# Reshaping a nanobody against the IAA10 PB1 domain

Our target is the PB1 domain of the auxin-responsive protein IAA10 from Arabidopsis thaliana.

Target sequence: SMLVKVTMDGVIIGRKVDLNALDSYAALEKTLDLMFFQIPSPVTRSNTQGYKTIKETCTSKLLDGSSEYIITYQDKDGDWMLVGDVPWQMFLGSVTRLRIMKT

Starting nanobody, numbered sequentially along its chain: QVQLVESGGGLVQPGGSLRLSCAASGFSFSSSSVGWMGWFRQAPGQGLEAVAAIWRSGGTTYYADSVKGRFTISRDNSKNTLYLQMNSLRAEDTAVYYCAAKLPVPYGRSGRSGYWGQGTLVTVSS

Predicted structure:
């Protein structure tokens, strides 16, 4: 596995993502969007009838084309670079951290 | 202000060698204004293909599978110049080769920033 710390501007607590579990930039963007922007709708039922419903109500700030956030990564030299500018395997060889950066 | 100027292209027979050079001005390779530099190529009627890249520190390199073992990227910081040594050239290596430099994302900016040279033609033909 390749666990990489992810932070987002304005959010104090970072998270980790396993880049080896992903095979593309599209998968990475979807994972980060769910991780930081998905607001699960809590539907609580305490019983066997299956009234529990997990609703995915997402306002995707990474995938909506708004350009409000961009995904950047820190390379081995400490420079922040834009995710998506290089082939995936080249990215995997250089990434040390991820940052969801407010523009 | 920032310029990248390629040279060293030309006509070469299959199996031959060429060395491309990319002279950079307006920045230094050791500065934080560049994240990586590399070579891209575009064959007639084809899209742009990443060939090789080297990160600012010089310790990390990338090569496309089609050129691995035959091409070597390098740089000379004292001359502010990036090189691509191309050995065992094949007809399918015929392309316009472009030098590119990618900048780190500056604070407060979105989007992608980079510089490209004008290209140098490499023709591999008998």
């Amino acid at each position: 596995s390749m666990l990489v710390k992810v932070t987002m501007d304005g959010v104090i607590i970072g998270r980790k993502v396993d880049l080896n579990a992903l095979d593309s930039y599209a998968a990475l963007e979807k994972t980060l969007d769910l991780m930081f922007f998905q607001i699960p709708s809590p539907v609580t039922r305490s019983n066997t009838q299956g009234y529990k419903t997990i609703k995915e109500t997402c306002t995707s700030k990474l995938l909506d084309g708004s350009s409000e956030y961009i995904i950047t990564y820190q390379d081995k030299d400490g420079d922040w670079m834009l995710v998506g500018d290089v082939p995936w395997q080249m990215f995997l060889g250089s990434v040390t951290r991820l940052r969801i950066m407010k523009t | 202000q920032v310029q990248l100027v390629e040279s060293g292209g030309g006509l070469v027979q299959p199996g031959g060698s060429l060395r491309l050079s990319c002279a950079a001005s307006g920045f230094s390779f050791s500065s934080s204004s560049v994240g990586w530099m590399g070579w891209f190529r575009q064959a007639p009627g084809q899209g742009l293909e990443a060939v090789a890249a080297i990160w600012r520190s010089g310790g990390t390199t990338y090569y496309a599978d089609s050129v691995k073992g035959r091409f070597t990227i390098s740089r000379d910081n004292s001359k502010n110049t990036l090189y691509l040594q191309m050995n065992s050239l094949r007809a399918e290596d015929t392309a316009v080769y472009y030098c590119a430099a990618k900048l780190p994302v500056p604070y407060g900016r979105s989007g992608r920033s980079g510089y490209w040279g004008q290209g140098t033609l490499v023709t591999v033909s008998s």

Nothing here is measured in a lab: both the structures and the verdict on each change are a computer model's predictions.

## The binder's loops across the target's strands

We begin with W36H, S57N, P104I and G111W together. The binder's Trp36 rests on target Val86 and Met90, Ser57 hydrogen-bonds to target Asp77, Pro104 lies against target Asp79 and Met81, and Gly111 grazes target Leu82. This mutant is predicted to be deleterious. The model cannot place it reliably, so we cannot single out a cause, and we keep the starting design.

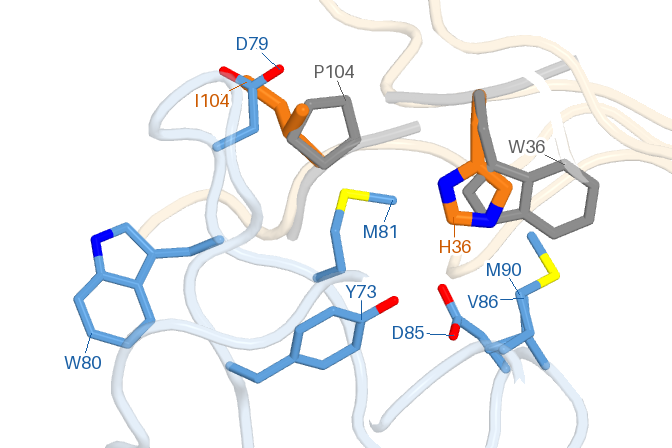
W36H and P104I near target Asp79, Met81, Val86 and Met90, with old side chains gray, new ones orange and target residues blue. Throughout, dashed lines are the polar contacts of just the one model drawn; some don't hold up in repeat predictions, and the text doesn't count them.

Next is R109L in CDR3, where the arginine only brushes target Ile70 and Met101. The change is predicted to be neutral and is not kept. Leucine settles against Ile70, but this small hydrophobic contact apparently adds little.

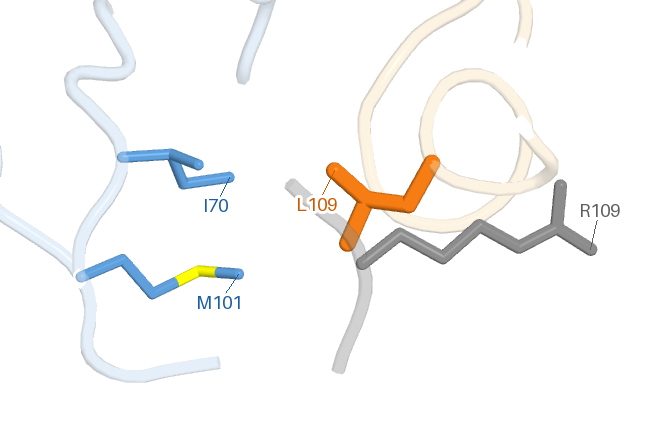
R109L beside target Ile70 and Met101, with the old binder laid onto the new pose.

Now take R56Y, K102R, P104V and R109I. In CDR2, Arg56 hydrogen-bonds to target Asp77 and forms a salt bridge with target Asp79. In CDR3, Lys102 leans on target Asp85, while Pro104 and Arg109 sit as before. The calculation strongly disfavors the combination and finds no dependable binding geometry. Removing a positive charge from beside two aspartates is one plausible cause.

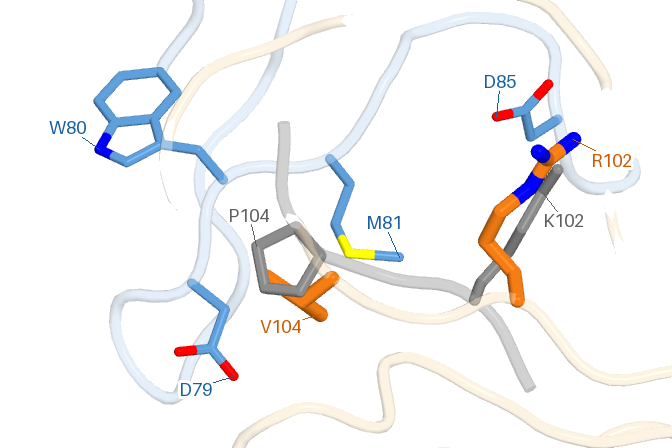
P104V and K102R with target Asp79, Trp80, Met81 and Asp85.

What about G35W alone? This CDR1 glycine lightly contacts target Asp75, Asp79 and Met81. The change is predicted to destabilize the complex greatly. No trustworthy pose emerges, though we might infer that a broad, rigid ring fits poorly in this acidic spot.

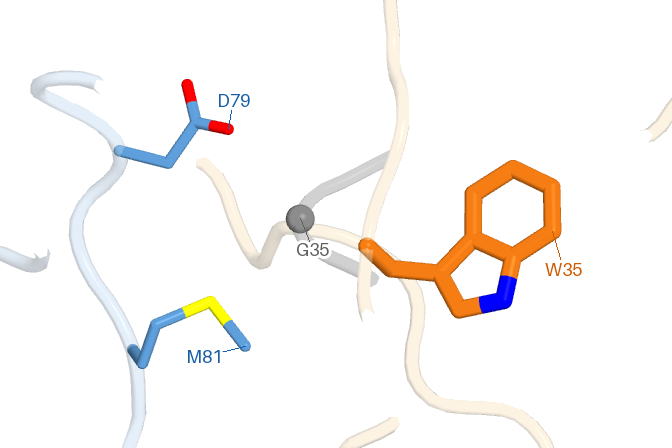
G35W next to target Asp79 and Met81.

S110V replaces a CDR3 serine with no consistent target contact. It comes out neutral in the calculation, so the running best stays. Valine just reaches target Met101, probably too lightly to matter.

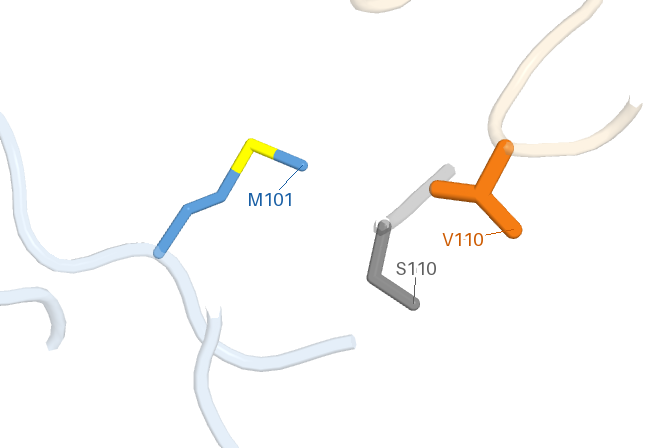
S110V and target Met101, with the old binder superimposed on the new pose.

We turn to G35K, W55F, L103R and R112Q. Gly35 sits by the aspartates we just met, Trp55 covers target Asp75, Met90 and Ser94, Leu103 skims target Met81, and Arg112 rests on target Leu82. The predicted effect is neutral, and we set the mutant aside. Lys35 forms salt bridges with target Asp75, Asp77 and Asp79, but the binder's Arg56 loses its own bridge and Ser57 its hydrogen bonds. Phe55 and Gln112 also give up packing, so gains and losses may cancel.

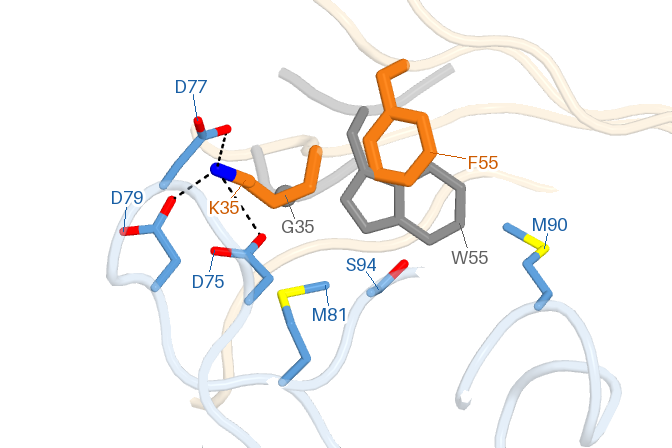
G35K and W55F among target Asp75, Asp77, Asp79, Met90 and Ser94.

## Around target Asp85, Val86 and Met90

Here is K102R by itself, replacing the lysine that lies against target Asp85. It is slightly favored by the calculation and becomes the running best. Arg102 makes only glancing contact with target Met81 and Asp85, while the binder's Arg109 settles onto target Ile70. These contacts do not clearly explain the small gain.

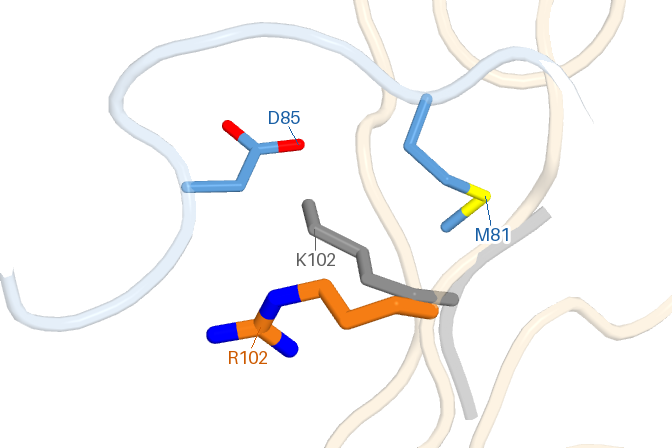
K102R beside target Met81 and Asp85.

On that background come W36L, W55H, R109T and S110G. Both tryptophans touch target Met90, and Trp55 now also hydrogen-bonds to target Asp75. Arg109 meets target Ile70, and Ser110 has no regular partner. The mutant is predicted to be strongly deleterious. It has no reliable pose, which leaves the reason open.

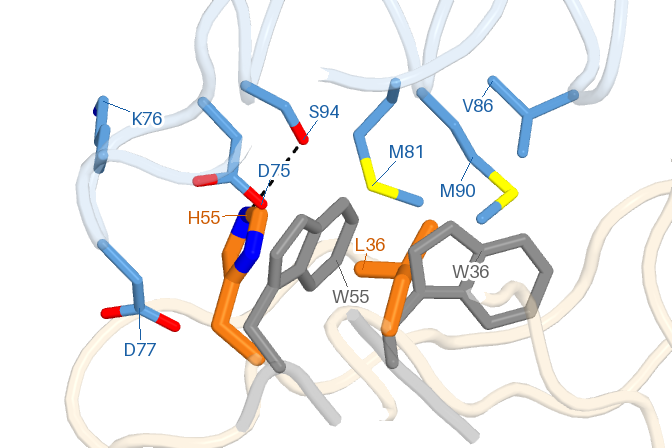
W55H and W36L near target Asp75, Val86, Met90 and Ser94.

Now consider S33I, W36S, W55G and G108I. The same tryptophans are replaced, with their contacts to target Asp75, Val86, Met90 and Ser94, while Ser33 and Gly108 have no lasting contact. The calculation strongly favors this mutant, and it becomes the running best.

Ser36 and Gly55 hardly reach the target, and neither isoleucine holds a contact. The gains appear elsewhere: the binder's Tyr62 meets target Gln89, and Arg102 hydrogen-bonds to target Tyr73 and presses against target Met81. Perhaps very small side chains let their neighbors seat better, which leucine and histidine may not allow. Still, no single change can take the credit.

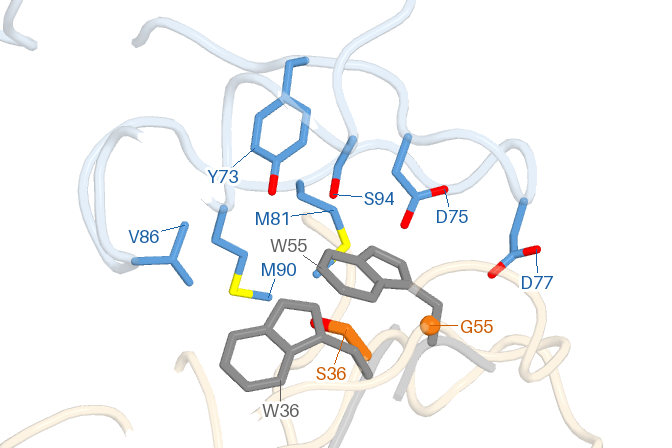
W55G and W36S with target Tyr73, Asp75, Met81, Val86 and Met90.

Then we have R102W. By now this arginine has a salt bridge to target Asp85, hydrogen bonds to target Tyr73 and the Leu82 backbone, and packing against target Met81 and Val86. The change is predicted to stabilize the complex, and we carry it forward. Trp102 lies against target Asp85 and Val86, while the binder's Ser113 gains a hydrogen bond to Asp85 and its Thr60 reaches target Ser94. A broad aromatic face seems to suit this loop, with the serine perhaps taking over some polar work.

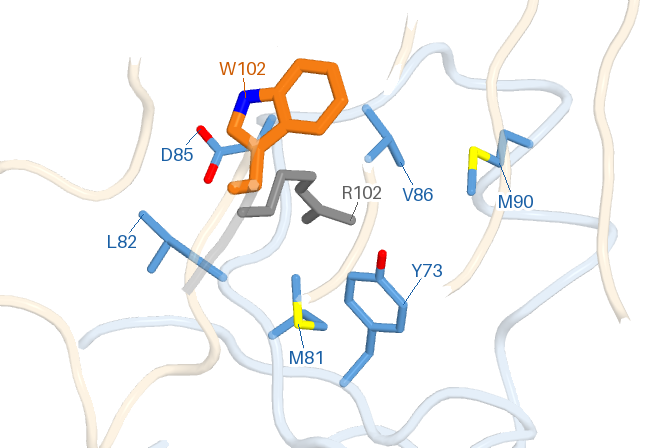
R102W among target Tyr73, Met81, Leu82, Asp85 and Val86.

The next mutant combines S36M, S57H, W102H and P106L. Ser36 brushes target Val86 and Met90, Ser57 hydrogen-bonds to target Asp77, Trp102 covers target Asp85 and Val86, and Pro106 grazes target Trp80. It is strongly disfavored by the calculation. Met36 gains packing and His102 bonds to the Asp85 backbone, but His57 keeps only the backbone hydrogen bond to Asp77, and the binder's Arg56 loses part of its hold there. Those losses may outweigh the gains.

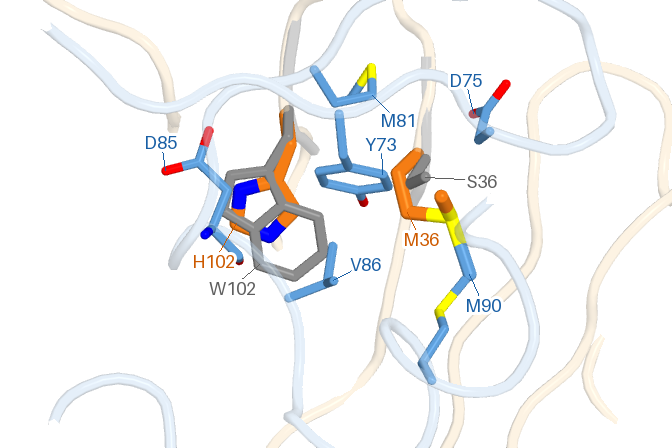
S36M and W102H near target Asp85, Val86 and Met90.

## The target's Trp80 strand and neighboring loops

V105I alters a CDR3 valine that pairs backbone to backbone with target Trp80 and nestles among target Thr72, Met81 and Met101. The prediction is neutral, so valine stays. Isoleucine preserves those contacts and adds target Leu82, suggesting that there is room for the extra carbon but little need for it.

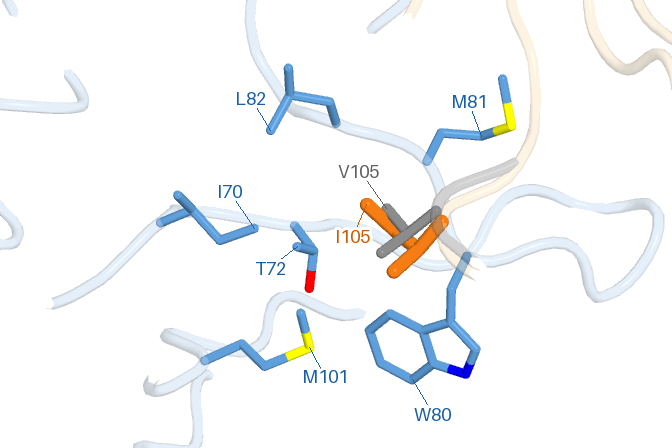
V105I with target Thr72, Trp80, Met81, Leu82 and Met101.

W102K puts the original lysine in place of the ring lying on target Asp85 and Val86. This is predicted to be deleterious. Lysine still touches both and bonds to the Asp85 backbone, but the binder's Arg56 and Ser57 each lose a hydrogen bond to target Asp77. The tryptophan may therefore help position CDR2 as well.

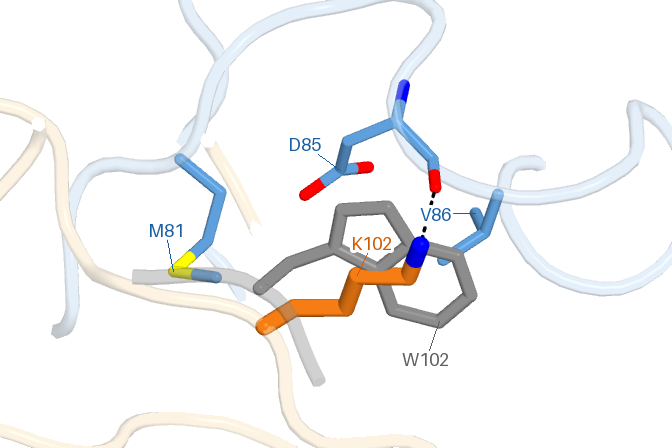
W102K beside target Met81, Asp85 and Val86.

With R56D, we change the arginine that grips target Asp77 and Asp79. The model predicts a large destabilization and cannot settle on a pose. The likely reason is electrostatic, since a salt bridge gives way to a negative charge facing two others.

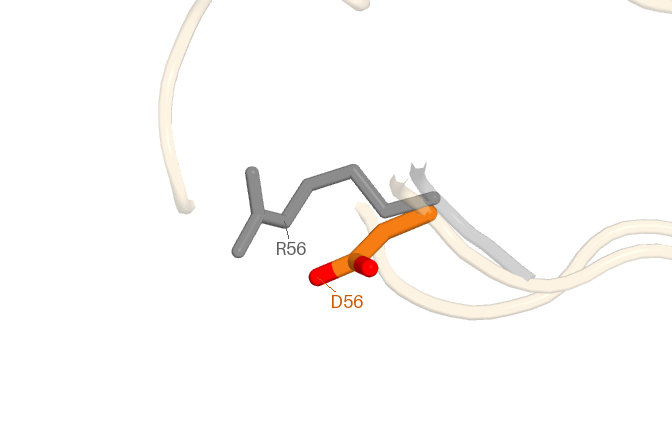
R56D, with the old binder laid onto the new pose and no target residue close enough to draw.

Now for S36Y, W102R, P104L and S110G. Ser36 lightly touches the patch around target Val86, Trp102 covers target Asp85 and Val86, Pro104 meets target Asp79 and Met81, and Ser110 remains unpartnered. The set is predicted to be highly deleterious. Tyr36 now lies on Asp85 and Val86, Arg102 keeps only Asp85, and Leu104 retains proline's partners. The binder's Arg56 and Thr60 lose contacts, so bulk at position 36, loss of the tryptophan, or both may unsettle CDR2.

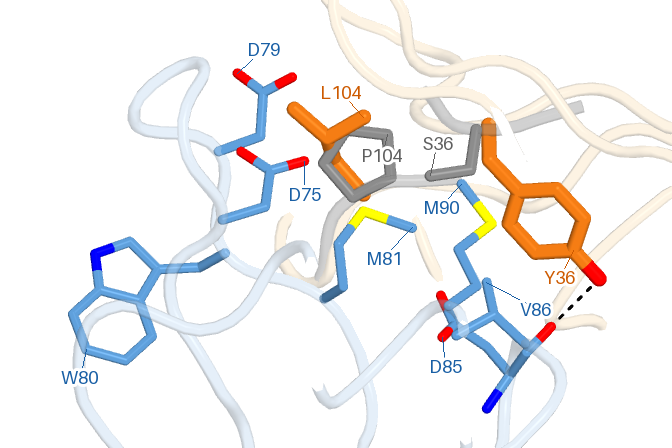
S36Y and P104L near target Asp79, Met81, Asp85 and Val86.

R56H, S57K, T60Y and Y62T all fall in CDR2. Arg56 and Ser57 hold target Asp77, Thr60 touches target Ser94, and Tyr62 spans target Pro87, Gln89 and Met90. The calculation heavily disfavors this mutant and gives no credible placement, plausibly because polar anchoring and helix packing are disturbed at once.

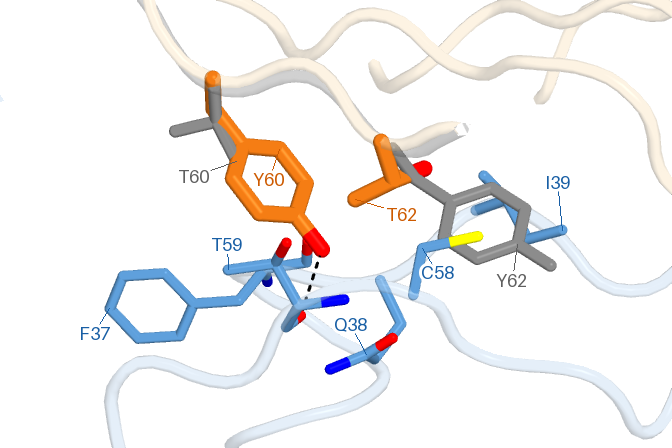
T60Y and Y62T with target Phe37, Gln38, Ile39, Cys58 and Thr59, the old binder overlaid on the new pose.

Consider G35K, R56H, L103W and P104R. Gly35 and Leu103 skim target Met81, Pro104 sits against it and target Asp79, and Arg56 bridges to that aspartate. The mutant is predicted to destabilize the complex severely. There is no dependable pose to inspect, but new positive charges apparently cannot rescue this combination, which removes Arg56.

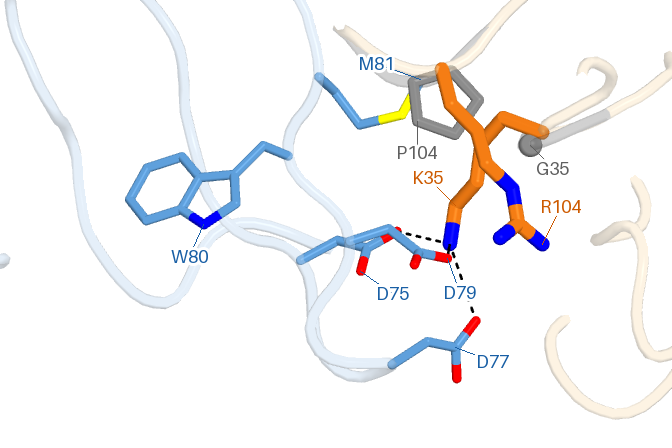
G35K and P104R among target Asp75, Asp77, Asp79, Trp80 and Met81.

We come to T60H, W102Y, P104I and S113N. Thr60 meets target Ser94, Trp102 and Ser113 share target Asp85, and Pro104 rests on target Asp79 and Met81. The calculation disfavors the mutant. Each replacement keeps its predecessor's partners, His60 adds target Asp75, and Asn113 adds target Leu82, though the binder's Arg56 loses its packing on target Asp77. The contacts alone do not explain the decline.

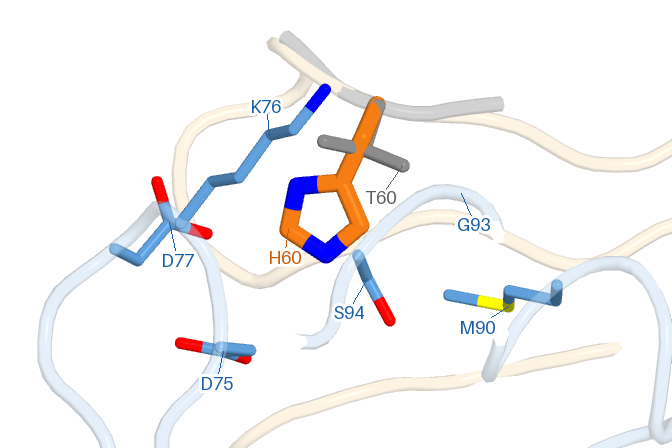
T60H near target Asp75, Met90, Gly93 and Ser94.

## The whole interface

The overall best carries S33I, W36S, W55G, K102W and G108I, and the calculation strongly favors it over the start.

Final sequence: QVQLVESGGGLVQPGGSLRLSCAASGFSFSSSIVGSMGWFRQAPGQGLEAVAAIGRSGGTTYYADSVKGRFTISRDNSKNTLYLQMNSLRAEDTAVYYCAAWLPVPYIRSGRSGYWGQGTLVTVSS

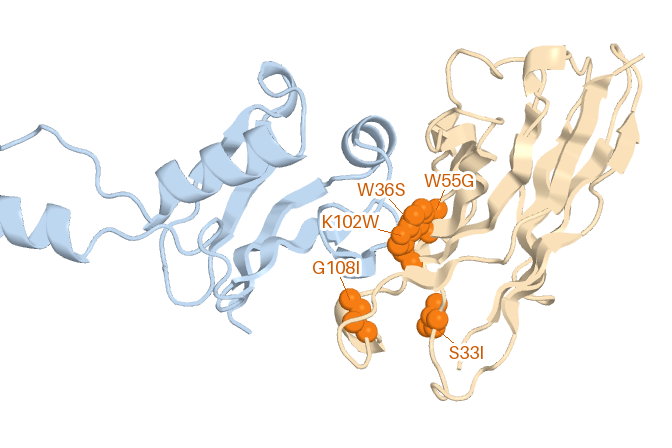
The final complex, with the target pale blue, the binder pale orange and side chains that differ from the start as orange spheres.

So what does this target want? At its acidic Asp77 and Asp79, the predictions favor a positive, hydrogen-bonding Arg56 on the binder, with a small polar Ser57 beside it. Along the target's Trp80 strand, they favor keeping Pro104 and a branched hydrophobic residue, valine or isoleucine, at binder position 105. Over target Asp85 and Val86, they prefer tryptophan to lysine or arginine at position 102, with Ser113 supplying a hydrogen bond. The binder's Phe40, Ala50, Ala53, Thr60 and Tyr62 complete the packing from target Pro87 to Ser94.

The predictions also favor very small residues at binder positions 36 and 55, although that evidence comes from a combined mutant. They argue against an acid at position 56, a bulky ring at 35, and new contacts that come at the expense of CDR2's hold on target Asp77.